# Tuning a minibinder against a Rickettsia helix-turn-helix protein

Our target is a helix-turn-helix protein, or possibly one domain of it, from an unclassified Rickettsia. The site is a largely helical surface interrupted by a short loop.

Here is the target: MTLPKKIQQFLYKKLFQLKLTRKAFAQECGLPYTSLINLINATQTNPALNSLLKIANYLNCSIDEIVGRKKYVLKKANEIIQFQNLTIDDYNTNLRNFIYNKMQQHNLPAYKLGLNIGFSAAVIDNFVNQNRKNIQTNLGIAPIVALADYFAISVDEMIGRISRKP

And here is our 67-residue starting binder: QEISESELEEIFLDLIMYIPTLDDISPEAKKAIIKELLKAKEQDPDFDKFFELARKLLKKARDKAKQ

Predicted starting complex, target first:
């Protein structure tokens, strides 16, 4: 099942469970109605991280839950998992730092990492190297999920959204 | 919450789109549930009744599958 379809399935389930109209759900999340519609219609292959963060913050759930990554949905009986509500710039900084650390640990140049996760050679380099001509401020959900799969980690942990002891 | 006629149509469509996504319900049960929701829409379209009927039919189908 594709990533847009997994997000669609999650949203249909939540609309049913919460007994909400699309309009009411968008209002509760603080999403523009059109942004929610694009997610529900599964027409975006690479949705914005910030859109999913608004949904996750409203529902107090993980990004992994929204994107159907069941293995990485954190559940610990003796721990209270709290999500940090940071800015998108803070999440992007945390994600860049994570990628840099992994590239150093694995002696892995950015272009190889981009290819290894199934994207162009430039995708990772344009995001992590802020001195490039073609700077990417944001990384969309598709390459984020691919990175999380490649490094076998939850998305929320990778972007620093989890607010428990390091 | 005031529900317009167009919002009621949207809710019905969301329910109709949700049922096929379920992996714990047989295709035959999915078709039967959708048929009952269509019948309810034609007879007495109501926001609370759509959700209650859908919940009831899903519970029935899930209970039968466990036997």
């Amino acid at each position: 099942m594709t990533l847009p379809k997994k997000i669609q399935q999650f949203l249909y389930k939540k609309l049913f469970q919460l007994k909400l109209t699309r309009k009411a759900f968008a209002q509760e999340c603080g999403l523009p109605y059109t942004s929610l519609i694009n997610l529900i219609n599964a027409t975006q292959t690479n949705p914005a991280l910030n859109s999913l963060l608004k949904i996750a913050n409203y529902l107090n759930c993980s990004i992994d839950e929204i994107v159907g990554r069941k293995k990485y949905v954190l559940k610990k009986a003796n721990e209270i998992i709290q999500f940090q509500n940071l800015t998108i710039d803070d999440y992007n900084t945390n994600l860049r730092n994570f990628i840099y650390n992994k590239m150093q640990q694995h002696n892995l140049p950015a272009y190889k990492l981009g290819l290894n996760i199934g994207f162009s050679a430039a995708v990772i380099d344009n995001f992590v190297n802020q001195n490039r001509k073609n700077i990417q401020t944001n990384l969309g959900i598709a390459p984020i999920v691919a990175l999380a799969d490649y490094f076998a980690i939850s998305v929320d942990e990778m972007i620093g959204r989890i607010s428990r002891k390091p | 919450q005031e529900i317009s006629e167009s919002e009621l149509e949207e809710i019905f469509l969301d329910l109709i789109m949700y049922i096929p996504t379920l992996d714990d319900i047989s295709p035959e049960a999915k078709k039967a549930i959708i048929k009952e929701l269509l019948k309810a829409k034609e007879q007495d379209p109501d926001f609370d009744k759509f959700f209650e009927l859908a919940r009831k039919l899903l519970k029935k189908a899930r209970d039968k599958a466990k036997q």

The binder's first and third helices face a stretch of the target running from Q9 through Y12 and F16 to K19, T21 and R22. All the structures and binding outcomes we discuss are computed, not measured.

We compare each variant with the parent sequence, meaning the best design so far. Mutations always refer to the binder.

## D48R

We begin in the third helix, where D48 forms a salt bridge with target K19. Introducing D48R is predicted to lower binding sharply. No reliable pose emerges, plausibly because an attractive charge pair becomes a repulsive one.

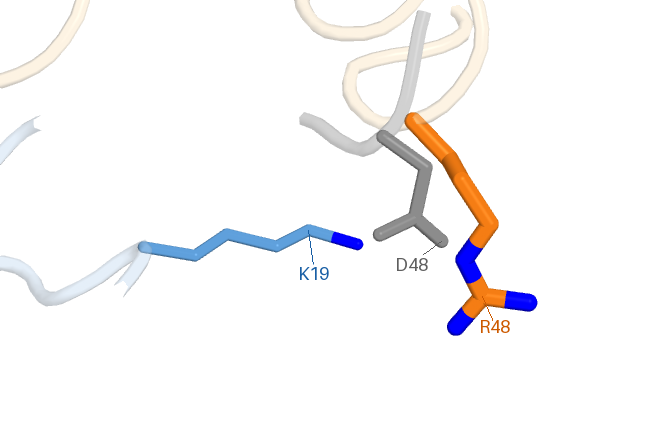
D48R overlaid on the parent's pose near target K19, with the old side chain gray, the new one orange and target residues blue. Here and below, any dashes link polar atoms that lie close in one sampled model; a bond that most other predictions lack is treated as absent in the text.

## F47L

Next door, F47 rests against that same lysine. If F47L is introduced, the predicted verdict is impairment. The smaller leucine keeps no steady hold on the target, probably for lack of reach, and binder E10 loses its hydrogen bond to target Y33.

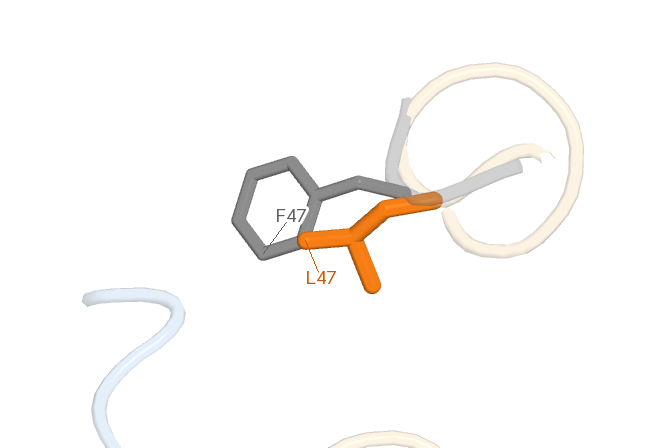
F47L, with the old binder overlaid on the new pose and no target residue near enough to draw.

## Y18L

In the first helix, Y18 lies against target Y12, K13 and F16. For binding, Y18L is predicted to be highly detrimental. The complex cannot be placed with confidence, suggesting that leucine is a poor substitute for a broad ring among aromatic neighbours.

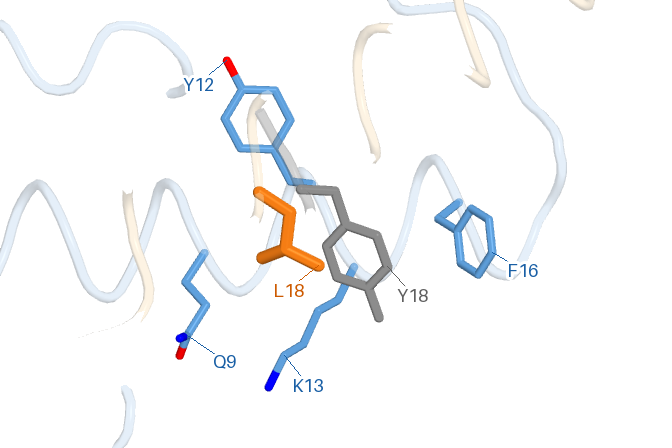
Y18L beside target Q9, Y12, K13 and F16.

## I11M

Also in the first helix, I11 touches target T21. After I11M, the binder shows a predicted gain in affinity over the parent sequence. Methionine keeps that contact, and the binder's own T21 now reaches target Y12, although binder F47, A54 and R55 lose their packing. Perhaps the flexible side chain lets the helix settle better. This variant becomes the parent sequence.

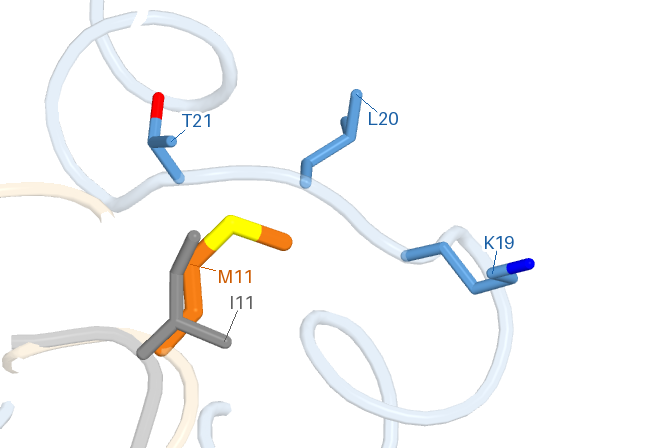
I11M beside target K19, L20 and T21.

## T21L

Binder T21, at the end of the first helix, nestles against target Q9 and Y12, with a backbone hydrogen bond to Q9. With T21L, the binder is expected to bind less tightly. Leucine preserves all these contacts, so they leave the loss unexplained.

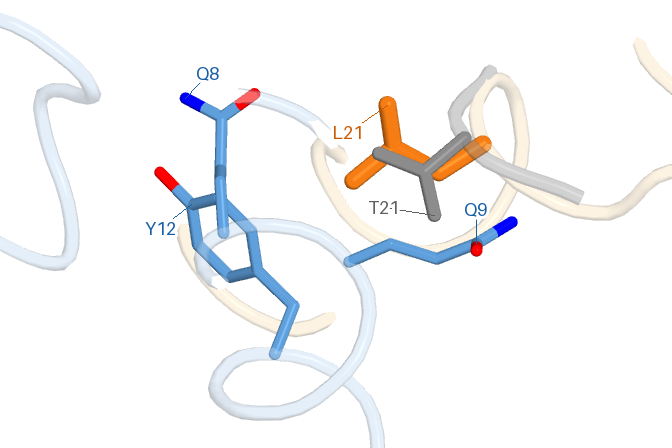
T21L beside target Q8, Q9 and Y12.

## E7R+T21S

Now we pair a mutation at binder T21, against target Q9 and Y12, with one at E7, a first-helix residue that grazes target T21 and K23. The predicted verdict on E7R+T21S is greatly reduced binding, with no trustworthy pose. Arginine may repel the target's lysine, and serine offers less packing surface, but we cannot separate their effects.

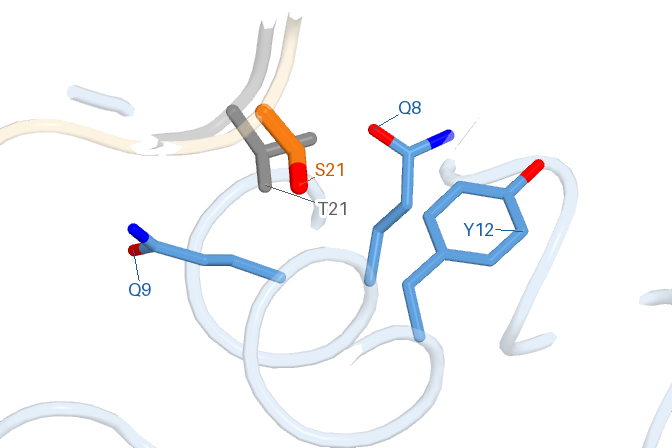
T21S, from E7R+T21S, beside target Q8, Q9 and Y12.

## D23N

D23, in the loop after the first helix, lightly brushes target Q9 and K70. Introducing D23N is predicted to lower binding. Asparagine makes only faint contact with target M1 and Q9. Removing the negative charge may cost some attraction to this lysine-rich target.

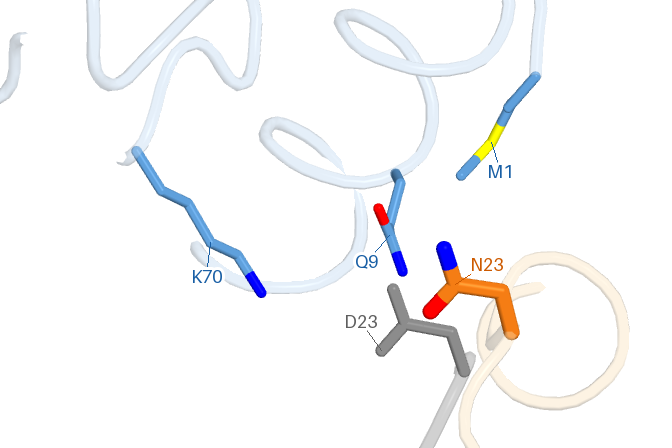
D23N beside target M1, Q9 and K70.

## E10A

In the first helix, E10 leans on target R22 and hydrogen bonds to target Y33. If E10A is introduced, we expect severe impairment. Alanine makes no lasting contact, presumably because it has neither the length nor the carboxylate these partners call for.

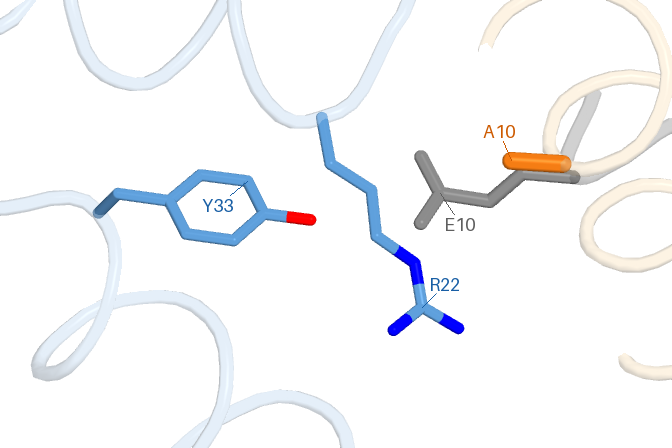
E10A beside target R22 and Y33.

## Y18H

We return to Y18 and its packing against target Y12, K13 and F16. For binding, Y18H is computed to be strongly detrimental. No dependable pose appears. Histidine is aromatic, but probably too small and polar to cover this patch.

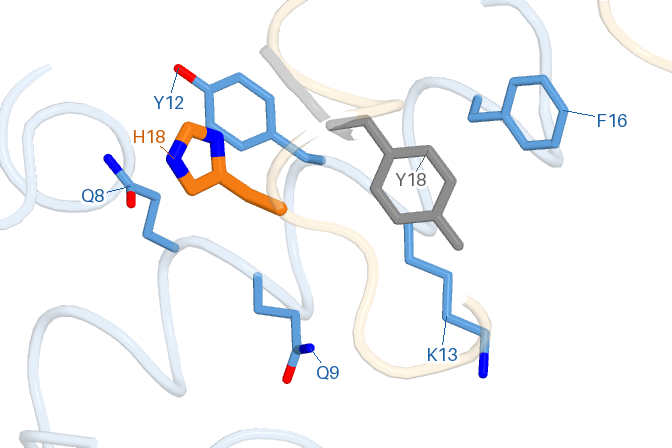
Y18H overlaid on the parent's pose near target Y12, K13 and F16.

## T21I

Binder T21 still sits against target Q9 and Y12. After T21I, the binder shows a large predicted loss in affinity, and its placement is uncertain. Isoleucine branches like threonine but is bulkier and lacks the hydroxyl, which may fit poorly at this helix end.

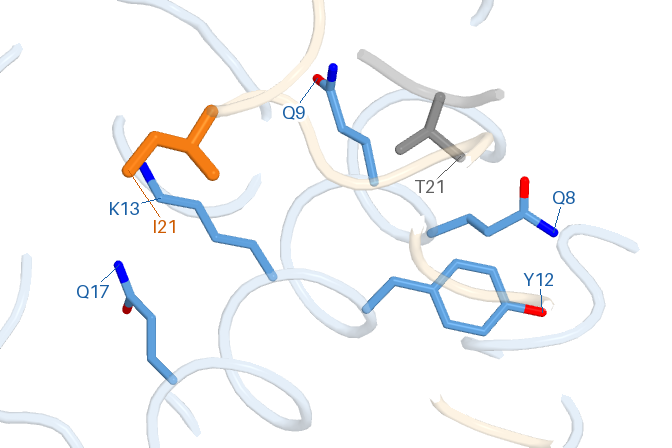
T21I overlaid on the parent's pose near target Q8, Q9 and Y12.

## I3E+D14Q

I3, near the binder's N-terminus, contacts target T21. D14, in the first helix, packs against target Y12 and R22 and forms a salt bridge with R22. With I3E+D14Q, the binder is expected to bind far less tightly.

Binder E3 finds no stable partner, while Q14 turns to target T21 and hydrogen bonds to the backbone of target L20 and R22. Binder E10 and M11 pick up contacts, but the D48 salt bridge disappears, as does L58's packing against target F16. Losing the charge pair at R22 is a plausible cause, though either mutation could be responsible.

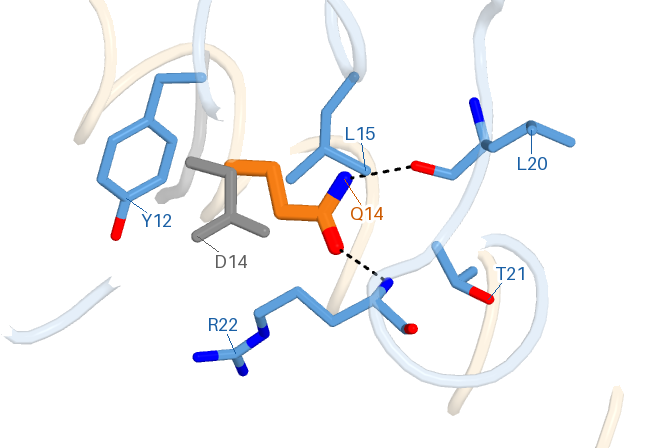
D14Q, from I3E+D14Q, beside target Y12, L20, T21 and R22.

## E7S+A54S

Here are two peripheral residues: E7 skims target T21 and K23, and A54, in the third helix, skims target F16. The computed verdict on E7S+A54S is much weaker binding. Both serines remain marginal, and binder E10 gains a hydrogen bond to the backbone of target R22. These contacts explain little. Lost charge or a less stable helix could contribute.

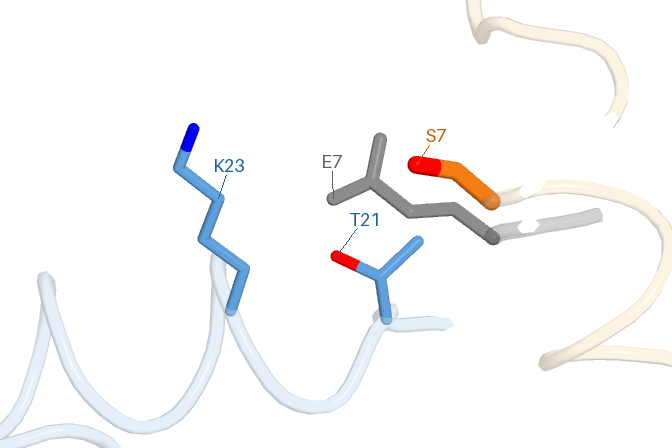
E7S, from E7S+A54S, beside target T21 and K23.

## E7W

This time we change only E7, with its light touch on target T21 and K23. Introducing E7W is predicted to lower binding substantially. Despite its size, tryptophan still only grazes those residues. Every E7 variant so far removes a negative charge near target K23, so electrostatics may matter more here than packing.

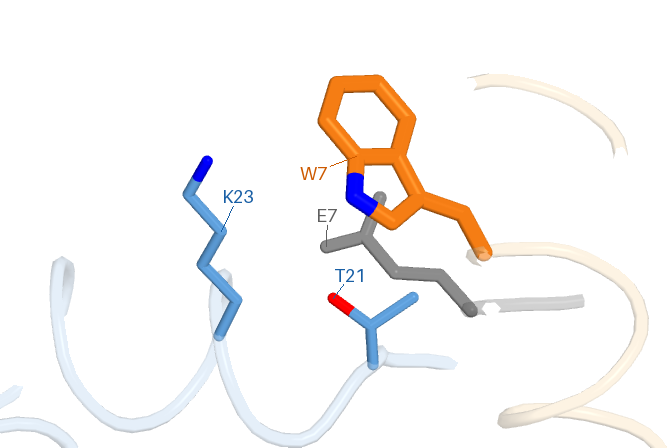
E7W beside target T21 and K23.

## F51Y

In the third helix, F51 presses against target F16 and K19. If F51Y is introduced, the predicted verdict is improvement. Tyrosine keeps the ring packing and adds a hydrogen bond to the backbone of target F16, which likely explains the gain. Binder M11 also reaches target K19, and binder R55 again packs against target F16. We carry F51Y forward.

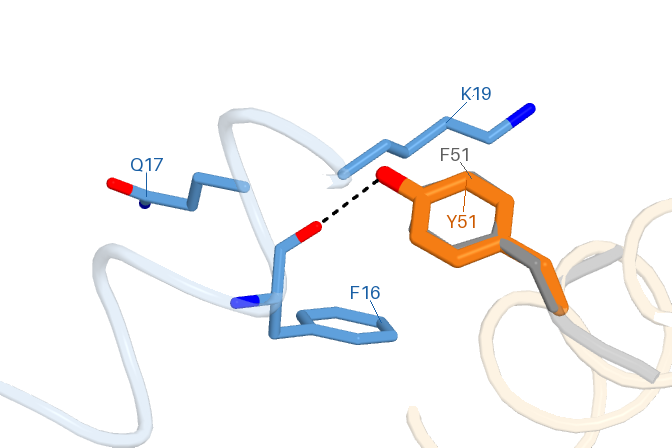
F51Y beside target F16, Q17 and K19.

## T21L+L22I

Binder T21 contacts target Q9 and Y12, while L22, in the following loop, only just reaches Q9. For binding, T21L+L22I is predicted to be beneficial.

Binder L21 keeps the threonine's contacts, and I22 makes no steady ones. Binder D23 gains a hydrogen bond to target Q9, while M11 lets go of target K19. The pair may reshape the loop to position D23. T21L alone scored as a predicted loss, but on an earlier parent, so we cannot credit either mutation individually. Both join the parent sequence.

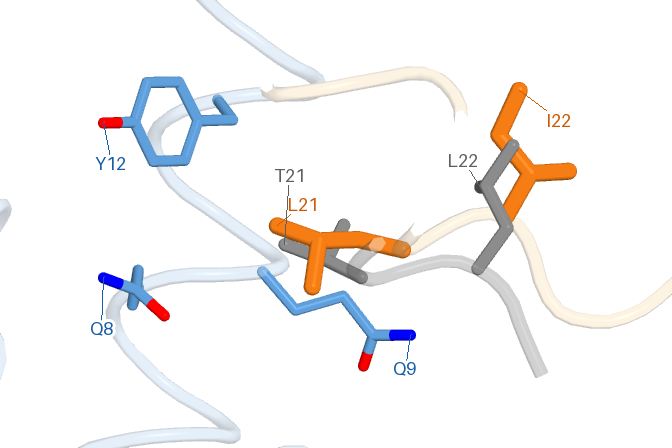
T21L+L22I beside target Q8, Q9 and Y12.

## Y18H on the updated parent

In this parent, Y18 still spans target Y12, K13 and F16. After Y18H, the binder shows a steep predicted loss in affinity. Histidine leaves that patch and packs against target Q8 instead, again suggesting that the larger ring holds the helix in place.

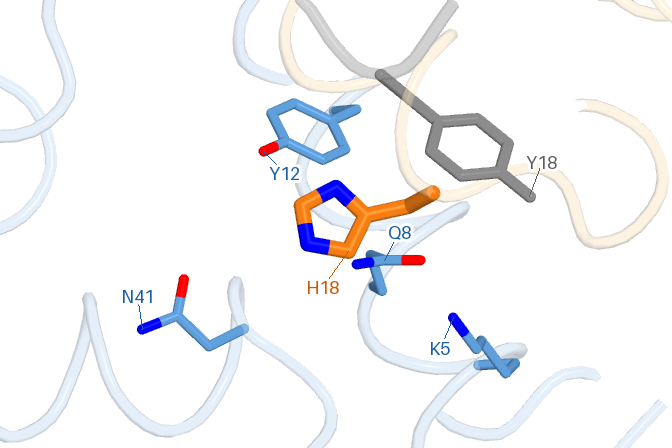
Y18H near target K5, Q8, Y12 and N41, with the old binder overlaid on the new pose.

## L15Y

Binder L15, in the first helix, sits against target F16. With L15Y, the binder is expected to bind much less tightly. Tyrosine keeps that contact and adds target L15, but its bulk and hydroxyl may be awkward in this nonpolar space. More contact need not mean a better fit.

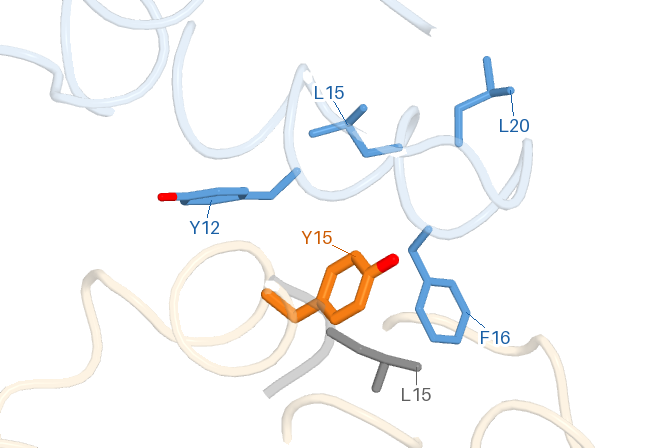
L15Y beside target Y12, L15, F16 and L20.

## M17N+Y18H

Along the first helix, M17 touches target Y12, and Y18 covers target Y12, K13 and F16. The predicted verdict on M17N+Y18H is drastically reduced binding, with no convincing pose. Y18H alone already causes a large predicted loss on this parent, so it could account for the result.

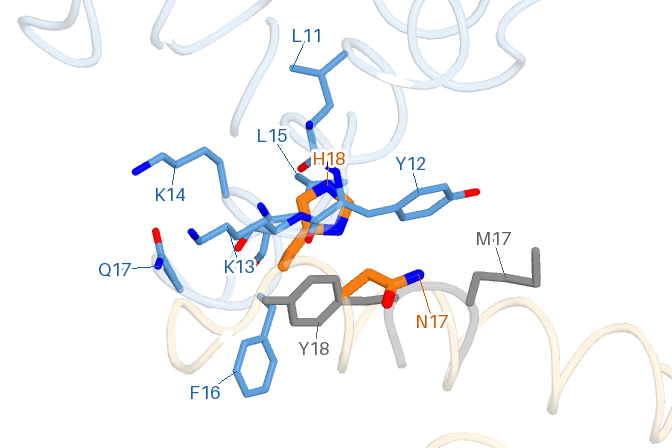
M17N+Y18H overlaid on the parent's pose near target Y12, K13 and F16.

## M17N

Now we isolate M17, which rests on target Y12. Introducing M17N is predicted to leave binding essentially intact. Asparagine still packs against Y12, so this contact apparently does not require a long hydrophobic side chain. The parent sequence stays as it is.

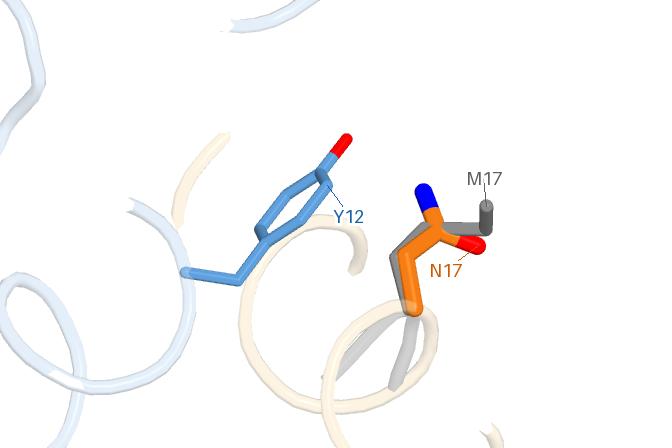
M17N beside target Y12.

## What this target wants

Our best design carries I11M+T21L+L22I+F51Y. Its interface is modelled with confidence, and its predicted binding is far better than at the start.

Here is its sequence: QEISESELEEMFLDLIMYIPLIDDISPEAKKAIIKELLKAKEQDPDFDKFYELARKLLKKARDKAKQ

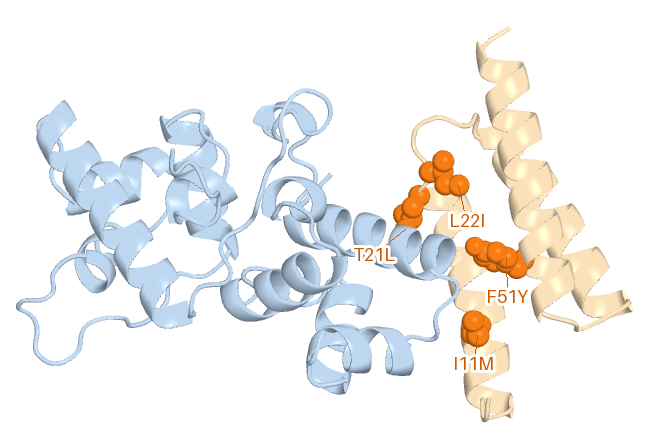
The final complex, with the target pale blue, the binder pale orange and side chains that differ from the start as orange spheres.

The predictions favor a hydrophobic center around target Y12 and F16. The binder covers it with tyrosine at 18, leucine at 15 and tyrosine at 51, whose hydroxyl can reach the target's backbone, supported by R55 and L58. Methionine at binder position 11 fits against target L20 and T21, and phenylalanine at 47 suits target K19.

Around that center, they favor acidic side chains facing the target's basic ones. Binder E10 and D14 form salt bridges with target R22, and D48 with target K19. Binder E7 is worth keeping despite its slight contact, as is D23, which hydrogen bonds to target Q9. Leucine at binder position 21 is favored only in the design that also has I22 and Y51, while position 17 tolerates asparagine.

The predictions argue against removing or reversing those negative charges, shrinking the rings at binder positions 18 and 47, or putting tyrosine at 15. Whether any of these designs really binds remains a question for experiment.